# Side-chain edits at an antibody interface with ThiS

The target was ThiS from Gammaproteobacteria, a small sulfur carrier in thiamine biosynthesis. Its sequence was: MKLIINSQEFETPTAQLAATLQAFGATPPFAVAVNGDFVAQQDYESTELNPGDCIDIVSPIYGG

The binder was an antibody Fv, numbered sequentially along each chain, which began as: VH: QVQLVQSGAEVKKPGSSVKVSCKASGYTFKNDFIEWVRQAPGQGLEWMGIILPKYNVADYNQRFKGRVTITADESTSTAYMELSSLRSEDTAVYYCARYARYGGELEILWGQGTLVTVSS VL: DIVMTQTPLSLSVTPGQPASISCRSSQSLLWAKGKNILHWYLQKPGQSPQLLIYEASNRASGVPDRFSGSGSGTDFTLKISRVEAEDVGVYYCMQNLGVPYTFGQGTKLEIK

Modelled complex:
């Protein structure tokens, strides 16, 4: 299925948020919003995605 | 310079609650994760939870779920940890810590710790 | 929960001699791009913990190069090439890959 992650198209074979985050590879810790709604880390494995979902991964990194 | 300054030591009775504050200074409170860790006397470190203050998104150690609440006030650059239904085994030093990543380097800054003593 | 097991739980070292501390996790800490989400802290007597090594092998800013970390997956090692008096304290490994984040039990390092 196709998703939008941090404003970029991303293909994943799974509907699971947890597996998608691992495939995307942002370095923990991070916060995640799905269609503008934040998901707690304990809920990643129970969160299902739909085609076209917008995912924002917030991992604060100051420039360098 | 960046500091985390915690509230002072507290003595509490069993069954009461405590709220420990962690004030960031010398730096913008935005976007940095704040975690809470405790240490009972002579014991190791135990993670309690983490918050991203900008969005008020928190995660907890399930061992404490139902008794711990972690919040943040961006306007005062202060994070809070409240532990309810206190027991003698909750006697510990409570630390806050800030995660910051600069380029690829991780920096973790710890508060000075807050001793909470629970005794009857 | 990911269980972190440290060995030994204490050690006494003559100044100038090497020291080695092991940390084993109950689940792999290997993440994307070859990163291991495993960190080492030192808590000196009477102080807050301080970061020594992050992501298994990277020294934190200001940490002397006599400290090194290695390992991957479930087995990790912290080495001190030559122990100095200032290295006294309790060493903790810690993972923040999975909630709850967990620490090892700690390894107390003393000078003989």
């Amino acid at each position: 299925m196709k998703l939008i992650i941090n404003s970029q198209e991303f293909e994943t074979p799974t509907a699971q948020l947890a597996a998608t985050l691992q495939a995307f590879g942002a370095t923990p810790p991070f916060a995640v919003a799905v269609n503008g709604d934040f998901v707690a880390q304990q809920d990643y494995e129970s969160t299902e995605l739909n085609p076209g979902d917008c995912i924002d991964i917030v991992s604060p990194i100051y420039g360098g | 310079q960046v500091q985390l300054v915690q509230s002072g030591a507290e003595v509490k009775k069993p069954g009461s609650s405590v709220k420990v504050s962690c004030k960031a200074s010398g730096y913008t409170f935005k976007n940095d994760f704040i975690e809470w860790v405790r240490q009972a006397p002579g014991q190791g470190l135990e993670w309690m939870g983490i918050i991203l203050p900008k969005y008020n998104v928190a995660d907890y150690n399930q061992r404490f779920k139902g008794r711990v609440t972690i919040t943040a006030d961006e306007s005062t650059s202060t994070a809070y940890m409240e532990l309810s239904s206190l027991r003698s085994e909750d006697t510990a030093v409570y630390y806050c810590a800030r995660y910051a990543r600069y380029g690829g380097e991780l920096e973790i800054l710890w508060g000075q710790g807050t001793l909470v003593t629970v005794s009857s | 929960d990911i269980v972190m097991t440290q060995t030994p739980l204490s050690l006494s070292v003559t100044p100038g001699q090497p020291a080695s501390i092991s940390c084993r996790s109950s689940q792999s800490l290997l993440w994307a791009k070859g990163k291991n989400i495993l960190h080492w802290y030192l808590q000196k007597p009477g102080q807050s913990p301080q970061l020594l090594i992050y992501e298994a092998s990277n020294r934190a800013s200001g940490v002397p190069d006599r400290f090194s970390g290695s390992g991957s997956g479930t087995d990790f090692t912290l080495k001190i090439s030559r122990v100095e008096a200032e290295d006294v304290g309790v060493y903790y490994c810690m993972q923040n890959l999975g909630v709850p984040y967990t620490f090892g039990q700690g390894t107390k390092l003393e000078i003989k």

The site consisted mostly of loops and spanned three stretches of the target: L21 to A31, including P28 and P29; F38 to Q42; and V58 to Y62, near the C terminus. Initially, the light chain met the first stretch and Q41, while the heavy chain reached all three.

Each step applied one or more edits to the best design so far, called the parent, and was compared with it. However plausible, the structures and binding effects described here were all computed, and none was measured.

## The target's F38 to Q42 stretch

In step 1, the heavy-chain V57→F edit was predicted to help binding. Both side chains at this CDR-H2 position lay against target F38, but phenylalanine probably offered that ring a broader, aromatic partner. Heavy-chain L52 also reached F38 and heavy-chain R98 engaged target Y62, while heavy-chain I50 left target P29. The variant became the parent.

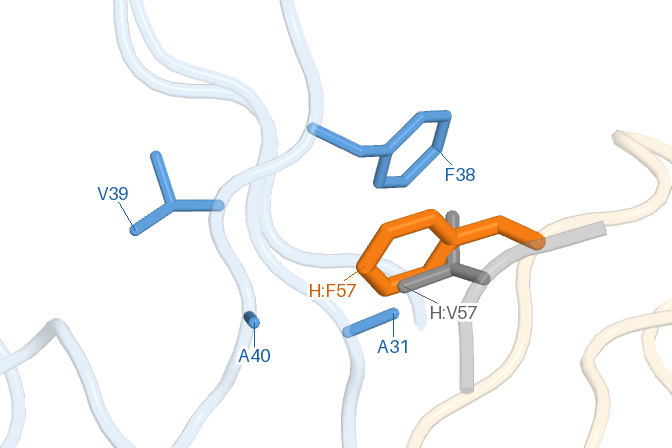
Heavy-chain V57→F is shown near target F38, V39 and A40, with the old side chain gray, the new one orange and target residues blue. Here and below, any dashes link polar atoms that lie close in one sampled model; a bond that most other predictions lack is treated as absent in the text.

Carrying heavy-chain K30→D and light-chain V99→I, the step 2 binder was predicted to bind better than the parent. In CDR-L3, the longer isoleucine kept its contact with target Q41 and added Q42. Heavy-chain position 30 reversed its charge but still only grazed target Y62. The added packing was a plausible cause, although neither edit was tested alone. Both were carried forward.

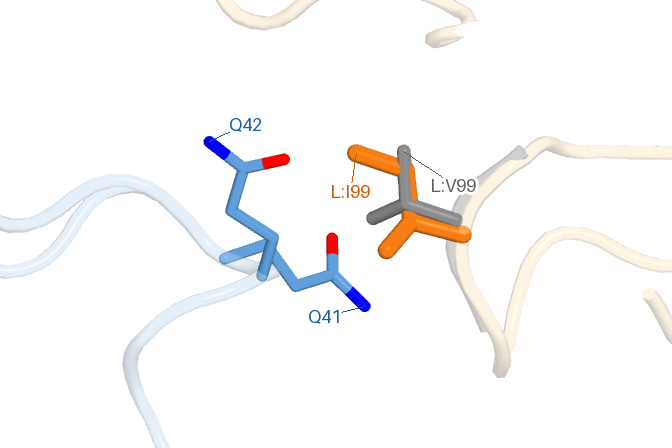
Light-chain V99→I is shown beside target Q41 and Q42.

## The P28 loop and the CDR3 loops

With heavy-chain F57→I and light-chain W31→Y and I99→L made in step 3, the binder was expected to bind far worse. In CDR-L1, W31 had rested against target L21, Q22, P28 and F30 and hydrogen-bonded to the A26 backbone. Tyrosine kept only Q22 and P28, suggesting that the site needed tryptophan's larger ring system and its NH donor. The other edited residues kept their partners, although heavy-chain L52 lost target F38. The parent was retained.

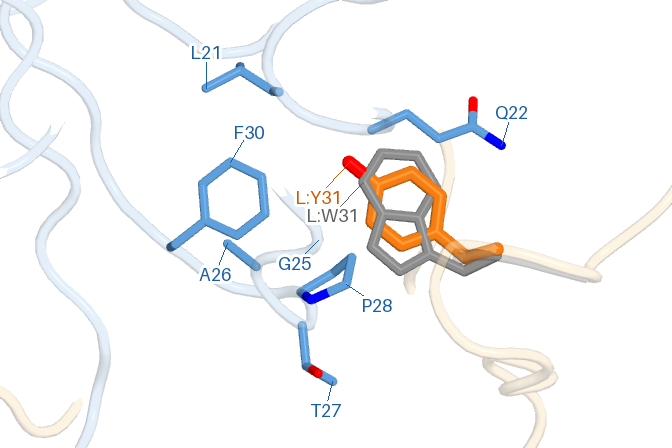
Light-chain W31→Y is shown among target L21, Q22, A26, P28 and F30.

Step 4 combined heavy-chain D30→W and R101→M with light-chain N96→S, to this effect: predicted affinity fell sharply. In CDR-H3, methionine preserved arginine's backbone hydrogen bonds to target P60 and Y62 and its contact with I61. Heavy-chain W30 found no stable partner, and light-chain position 96 stayed at the fringe of target P28. Losing arginine's charge may have mattered, but the contacts did not explain so large a drop. The edits were discarded.

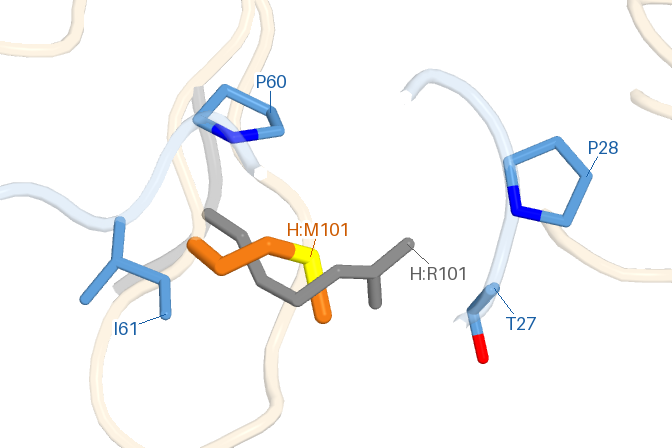
Heavy-chain R101→M is shown with target T27, P28, P60 and I61.

In step 5, light-chain G98→L made modelled binding little different. Like glycine, leucine at this CDR-L3 position only brushed target Q41, so its extra nonpolar surface apparently went unused. Neighbouring light-chain I99 gained a backbone hydrogen bond to Q41 but lost target Q42. The edit was not kept.

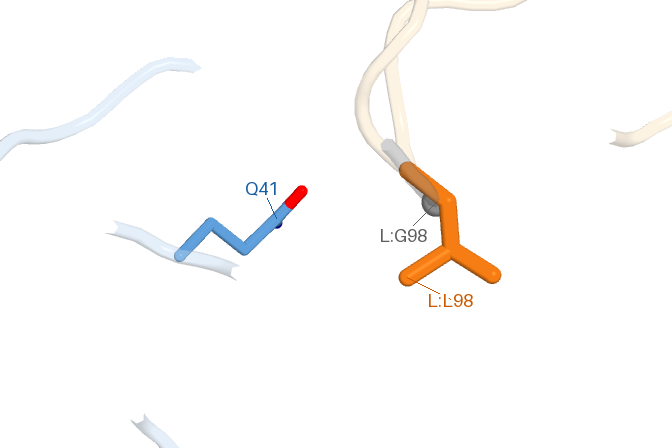
Light-chain G98→L is shown next to target Q41.

The step 6 variant, with heavy-chain D32→S and Y99→F, showed reduced predicted binding. In CDR-H3, Y99 had bridged target P29 and P60, whereas phenylalanine, lacking the hydroxyl, reached only P29. In CDR-H1, serine kept the backbone hydrogen bond to target Y62 but lost the one made by aspartate's side chain. Either loss could have contributed, and the parent stood.

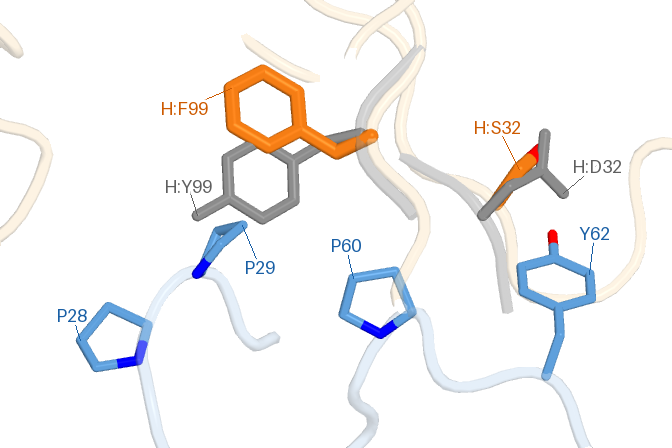
Heavy-chain Y99→F and D32→S are shown with target P28, P29, P60 and Y62.

## Target Y62 and the surface facing CDR-L1

Carrying heavy-chain Y102→V and light-chain W31→Y and A32→S, the step 7 binder was predicted to bind far worse than the parent. Valine in CDR-H3 gave up the aromatic contact with target Y62. Light-chain Y31 again lacked target L21 and the bond to A26, while S32 beside it met target Q22 instead of G25. Contacts had thinned at two separate parts of the site, so the cost could not be assigned to one. None of the edits was kept.

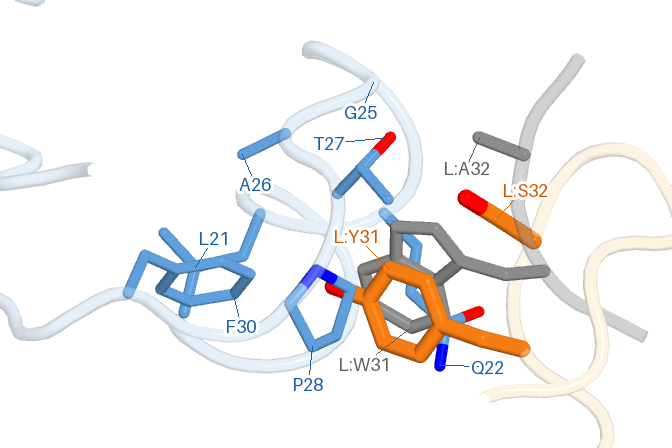
Light-chain W31→Y and A32→S are shown with target Q22, G25, A26 and P28.

With heavy-chain Y27→M made in step 8, the binder was expected to bind about equally well. This CDR-H1 residue was only marginally in contact with target Y62, whether aromatic or flexible, and no other contacts changed. Its ring therefore seemed to add little. The parent remained in place.

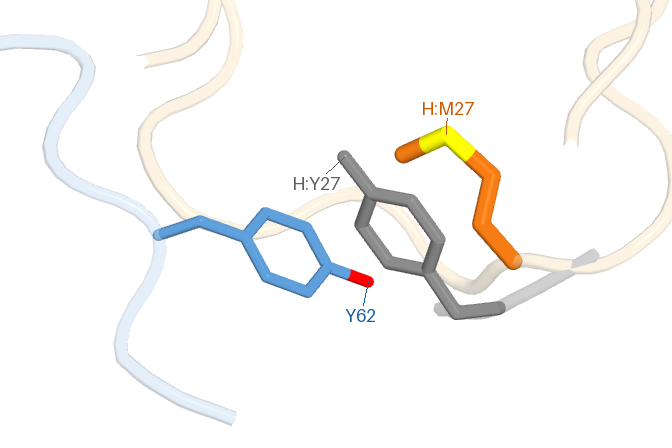
Heavy-chain Y27→M is shown near target Y62.

Step 9 paired heavy-chain Y27→V with R98→W, and computed affinity stayed roughly unchanged. Both new side chains settled against target Y62, which the old ones had only skimmed. Meanwhile, heavy-chain F33 lost target S59 and heavy-chain R101 lost target I61. Gains and losses along this segment may have cancelled, and the pair was not adopted.

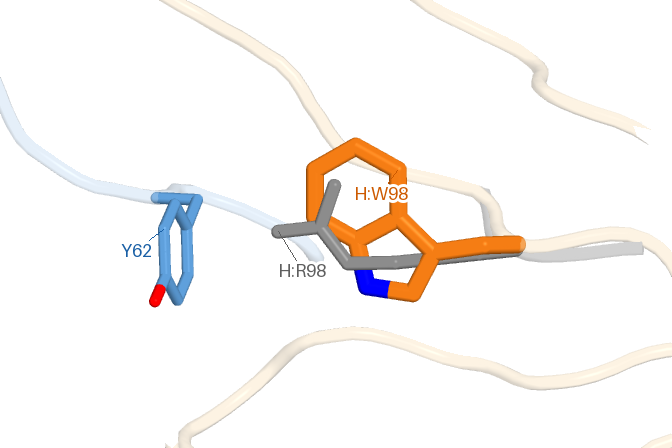
Heavy-chain R98→W is shown beside target Y62.

In step 10, heavy-chain N31→I and F57→V with light-chain W31→Y made predicted binding much weaker. Isoleucine preserved the contact with target V58, but adjacent heavy-chain D32 lost its packing and side-chain hydrogen bond with target Y62. Valine reversed the favorable edit of step 1, and tyrosine once more missed target L21 and A26. Several losses probably added up, and the variant was set aside.

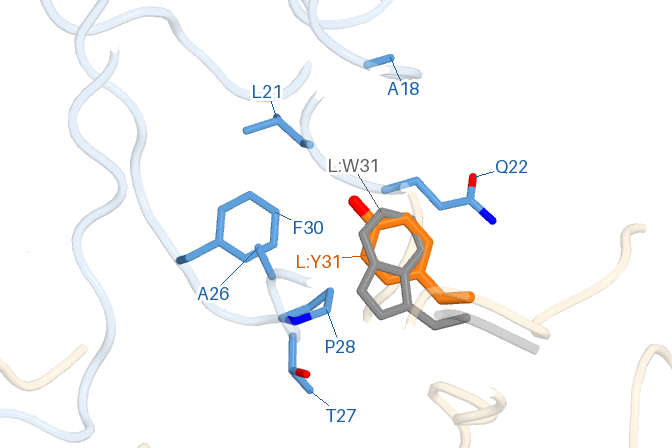
Light-chain W31→Y is shown with target L21, Q22, A26, P28 and F30.

## The target's prolines and flanking aromatics

In step 11, the heavy-chain Y99→D edit, together with light-chain I37→L and L97→F, was predicted to hurt binding greatly. Aspartate lost target P60 and placed a charge beside nonpolar P29, probably a poor substitute for a ring between two prolines. Light-chain L37 still met target P28, but F97 in CDR-L3 lacked the backbone hydrogen bond to target Q41. Heavy-chain D32 also loosened its hold on target Y62. The parent was retained.

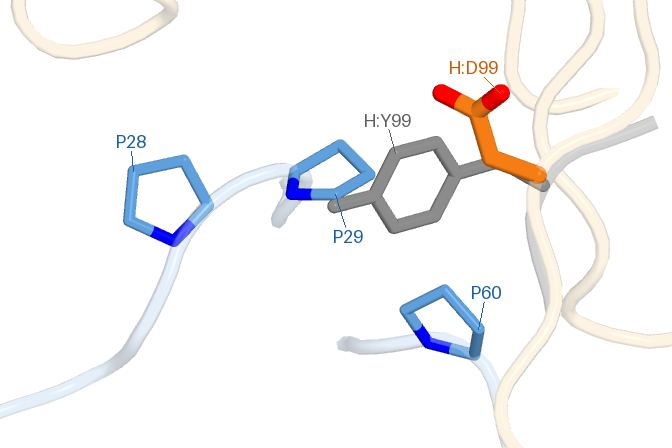
Heavy-chain Y99→D is shown with target P28, P29 and P60.

The step 12 variant, with heavy-chain Y102→V and light-chain A32→S and N96→G, showed greatly reduced predicted binding. Valine again failed to hold target Y62. Light-chain S32 traded contact with target G25 for a hydrogen bond to the Q22 backbone, and light-chain G96 remained peripheral. Since light-chain W31 was intact this time, the missing CDR-H3 ring became a stronger suspect, although the serine was also shared with step 7. The edits were dropped.

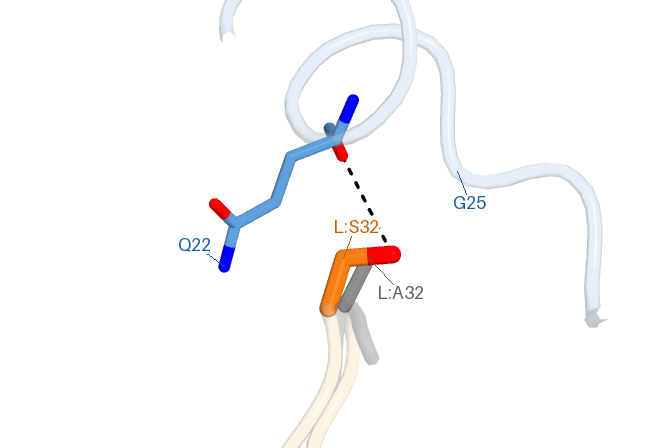
Light-chain A32→S is shown near target Q22 and G25.

Carrying heavy-chain F57→V and Y102→E, the step 13 binder was computed to bind far worse than the parent. Valine still touched target F38 and glutamate still touched target Y62, but neither could pair ring with ring. Heavy-chain L52 lost F38, and contacts with target I61 and Q42 also disappeared. Merely reaching the target's aromatic residues appeared insufficient, and the parent stood.

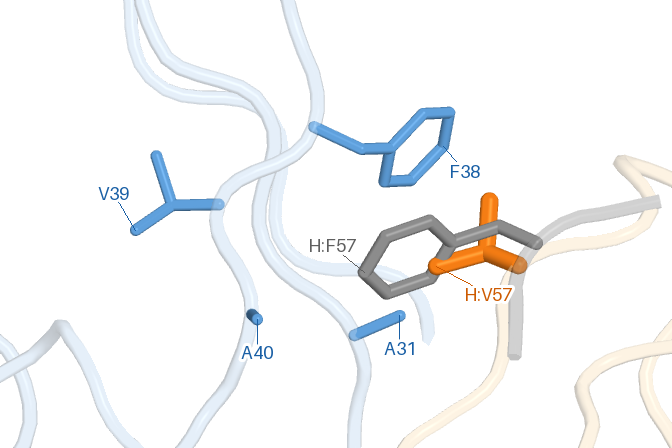
Heavy-chain F57→V is shown with target A31, F38, V39 and A40.

With heavy-chain D32→M and P53→A and light-chain I37→M made in step 14, the binder was expected to bind better. The longer, unbranched light-chain M37 reached target T27 as well as P28. Heavy-chain M32 kept only its backbone hydrogen bond to target Y62, but its neighbours D30 and N31 each gained one. Heavy-chain position 53 had no lasting target contact before or after, so any effect there was presumably indirect. A better-seated CDR-H1 and wider CDR-L1 packing may both have helped. All three edits entered the parent.

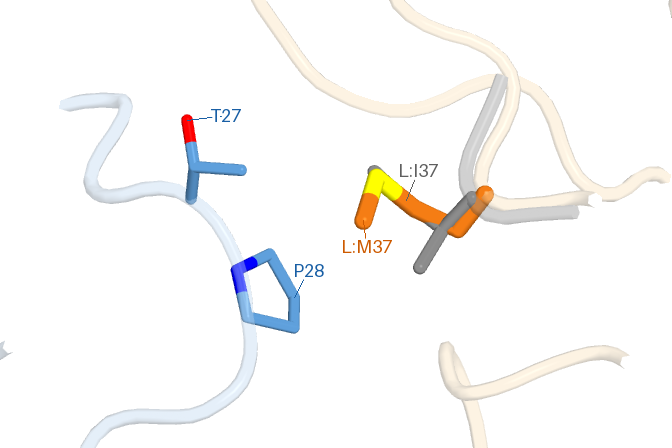
Light-chain I37→M is shown beside target T27 and P28.

## The target's V58 to Y62 stretch

Step 15 combined heavy-chain F33→V with light-chain W31→S and Y101→M, to this effect: predicted affinity dropped steeply. The variant could not be placed reliably on the target, so its contacts were unknown. In the parent, heavy-chain F33 had spanned target F30, A31, V58, S59 and P60, light-chain W31 had covered the P28 loop, and light-chain Y101 had only grazed P29. Shrinking the two well-engaged rings was the likeliest cause. The edits were discarded.

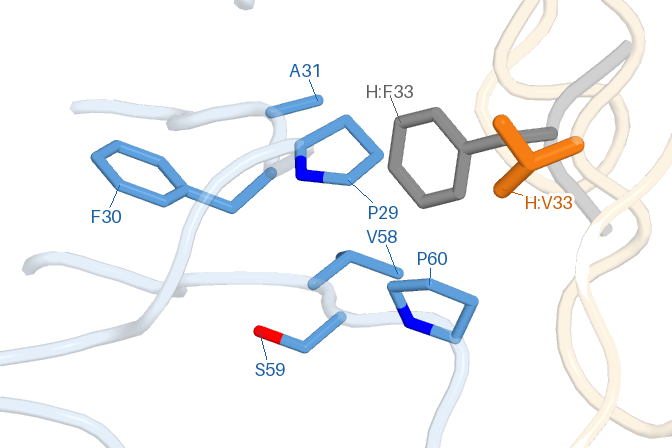
Heavy-chain F33→V, superimposed on the parent's pose, is shown with target F30, A31, V58, S59 and P60.

In step 16, heavy-chain N31→D and R101→Q with light-chain A32→S made modelled binding weaker. Aspartate kept target V58, but the backbone hydrogen bonds from heavy-chain positions 30 to 32 to target Y62 vanished. Glutamine still met target I61 and bonded to the Y62 backbone, yet lost the main-chain pairing with P60 and Y62. Serine's new bond to target Q22 apparently did not compensate. The parent was kept.

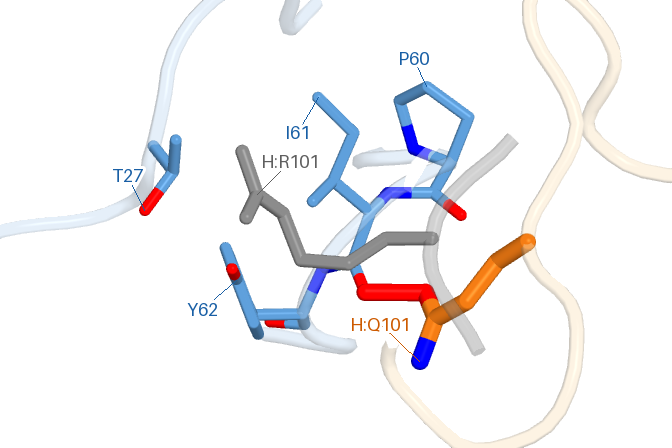
Heavy-chain R101→Q is shown with target T27, P60, I61 and Y62.

In step 17, the heavy-chain F57→I and Y99→L edits, with light-chain I99→L, were predicted to hurt binding severely. In this parent, heavy-chain F57 covered target F38, V39 and A40, whereas isoleucine reached only F38. Heavy-chain L99 lost target P60, as phenylalanine and aspartate had. Light-chain L99 added target Q42, and new hydrogen bonds formed elsewhere to Q41 and Q42, but these seemed unable to replace the two rings. The variant was not adopted.

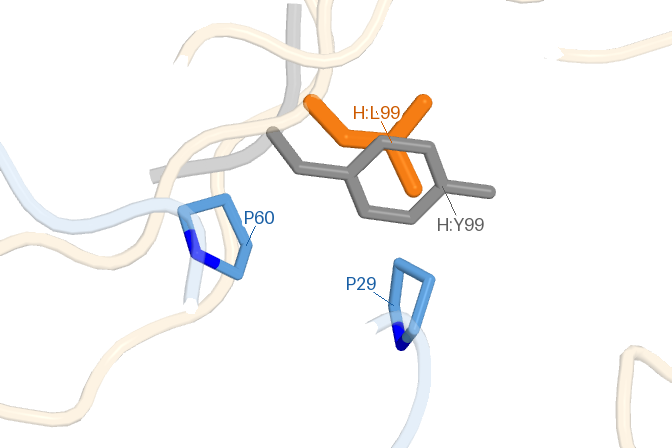
Heavy-chain Y99→L is shown beside target P29 and P60.

The step 18 variant, with heavy-chain N31→F and R101→E, showed much reduced predicted binding. Phenylalanine held neither target V58 nor Y62, and the CDR-H1 backbone bonds to Y62 were lost. Glutamate retained only glancing contact with target P60 and Y62, without the main-chain pairing. Added bulk in one loop and reversed charge in the other may have unseated this segment. Neither edit was kept.

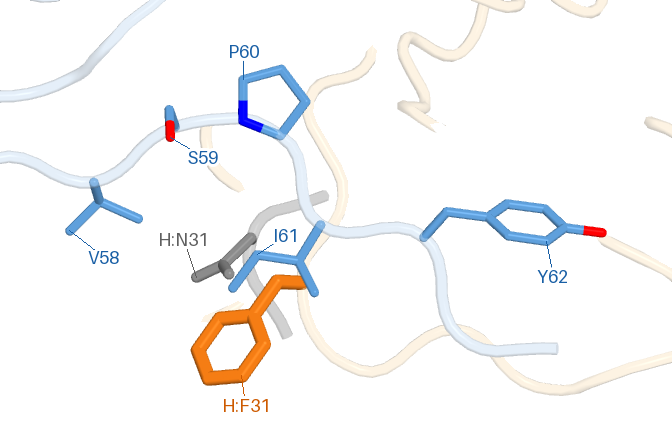
Heavy-chain N31→F is shown with target V58 through Y62.

## The whole interface

The best design was that of step 14, which was predicted to bind far better than the starting Fv and had a confidently modelled interface. It carried heavy-chain K30→D, D32→M, P53→A and V57→F, and light-chain I37→M and V99→I.

Its sequence was: VH: QVQLVQSGAEVKKPGSSVKVSCKASGYTFDNMFIEWVRQAPGQGLEWMGIILAKYNFADYNQRFKGRVTITADESTSTAYMELSSLRSEDTAVYYCARYARYGGELEILWGQGTLVTVSS VL: DIVMTQTPLSLSVTPGQPASISCRSSQSLLWAKGKNMLHWYLQKPGQSPQLLIYEASNRASGVPDRFSGSGSGTDFTLKISRVEAEDVGVYYCMQNLGIPYTFGQGTKLEIK

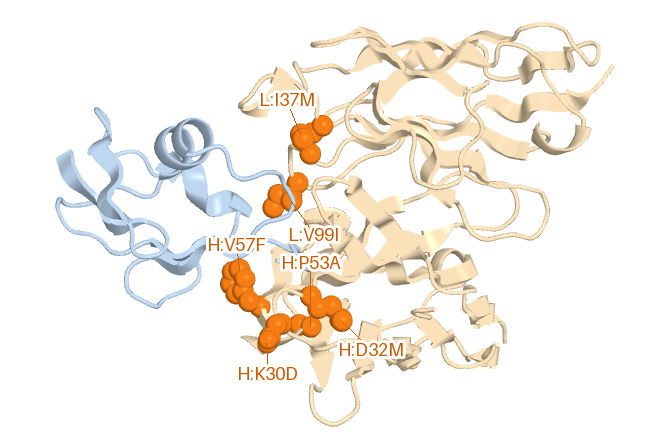
The final complex is shown with the target pale blue, the binder pale orange and side chains that differ from the start as orange spheres.

The predictions favored aromatic side chains against this target's prolines and rings. The clearest case was phenylalanine at heavy-chain 57 facing target F38, the only gain isolated by a single edit. Combined edits also pointed to tryptophan at light-chain 31 for the P28 loop and A26 backbone, and to heavy-chain tyrosines at 99, bridging target P29 and P60, and at 102, against target Y62. Heavy-chain F33 made broad contacts, though it was replaced only once.

Along target P60 to Y62, the models favored backbone hydrogen bonds from CDR-H1 and CDR-H3, with heavy-chain N31 and R101 retained. Methionine at light-chain 37 and isoleucine at light-chain 99 accompanied predicted gains, while the edits tried at heavy-chain 27 and 98 and light-chain 98 made little difference. The predictions argued against shrinking the interface rings, replacing them with aliphatic or acidic residues, or disturbing the backbone bonds around target Y62, even in exchange for new hydrogen bonds elsewhere.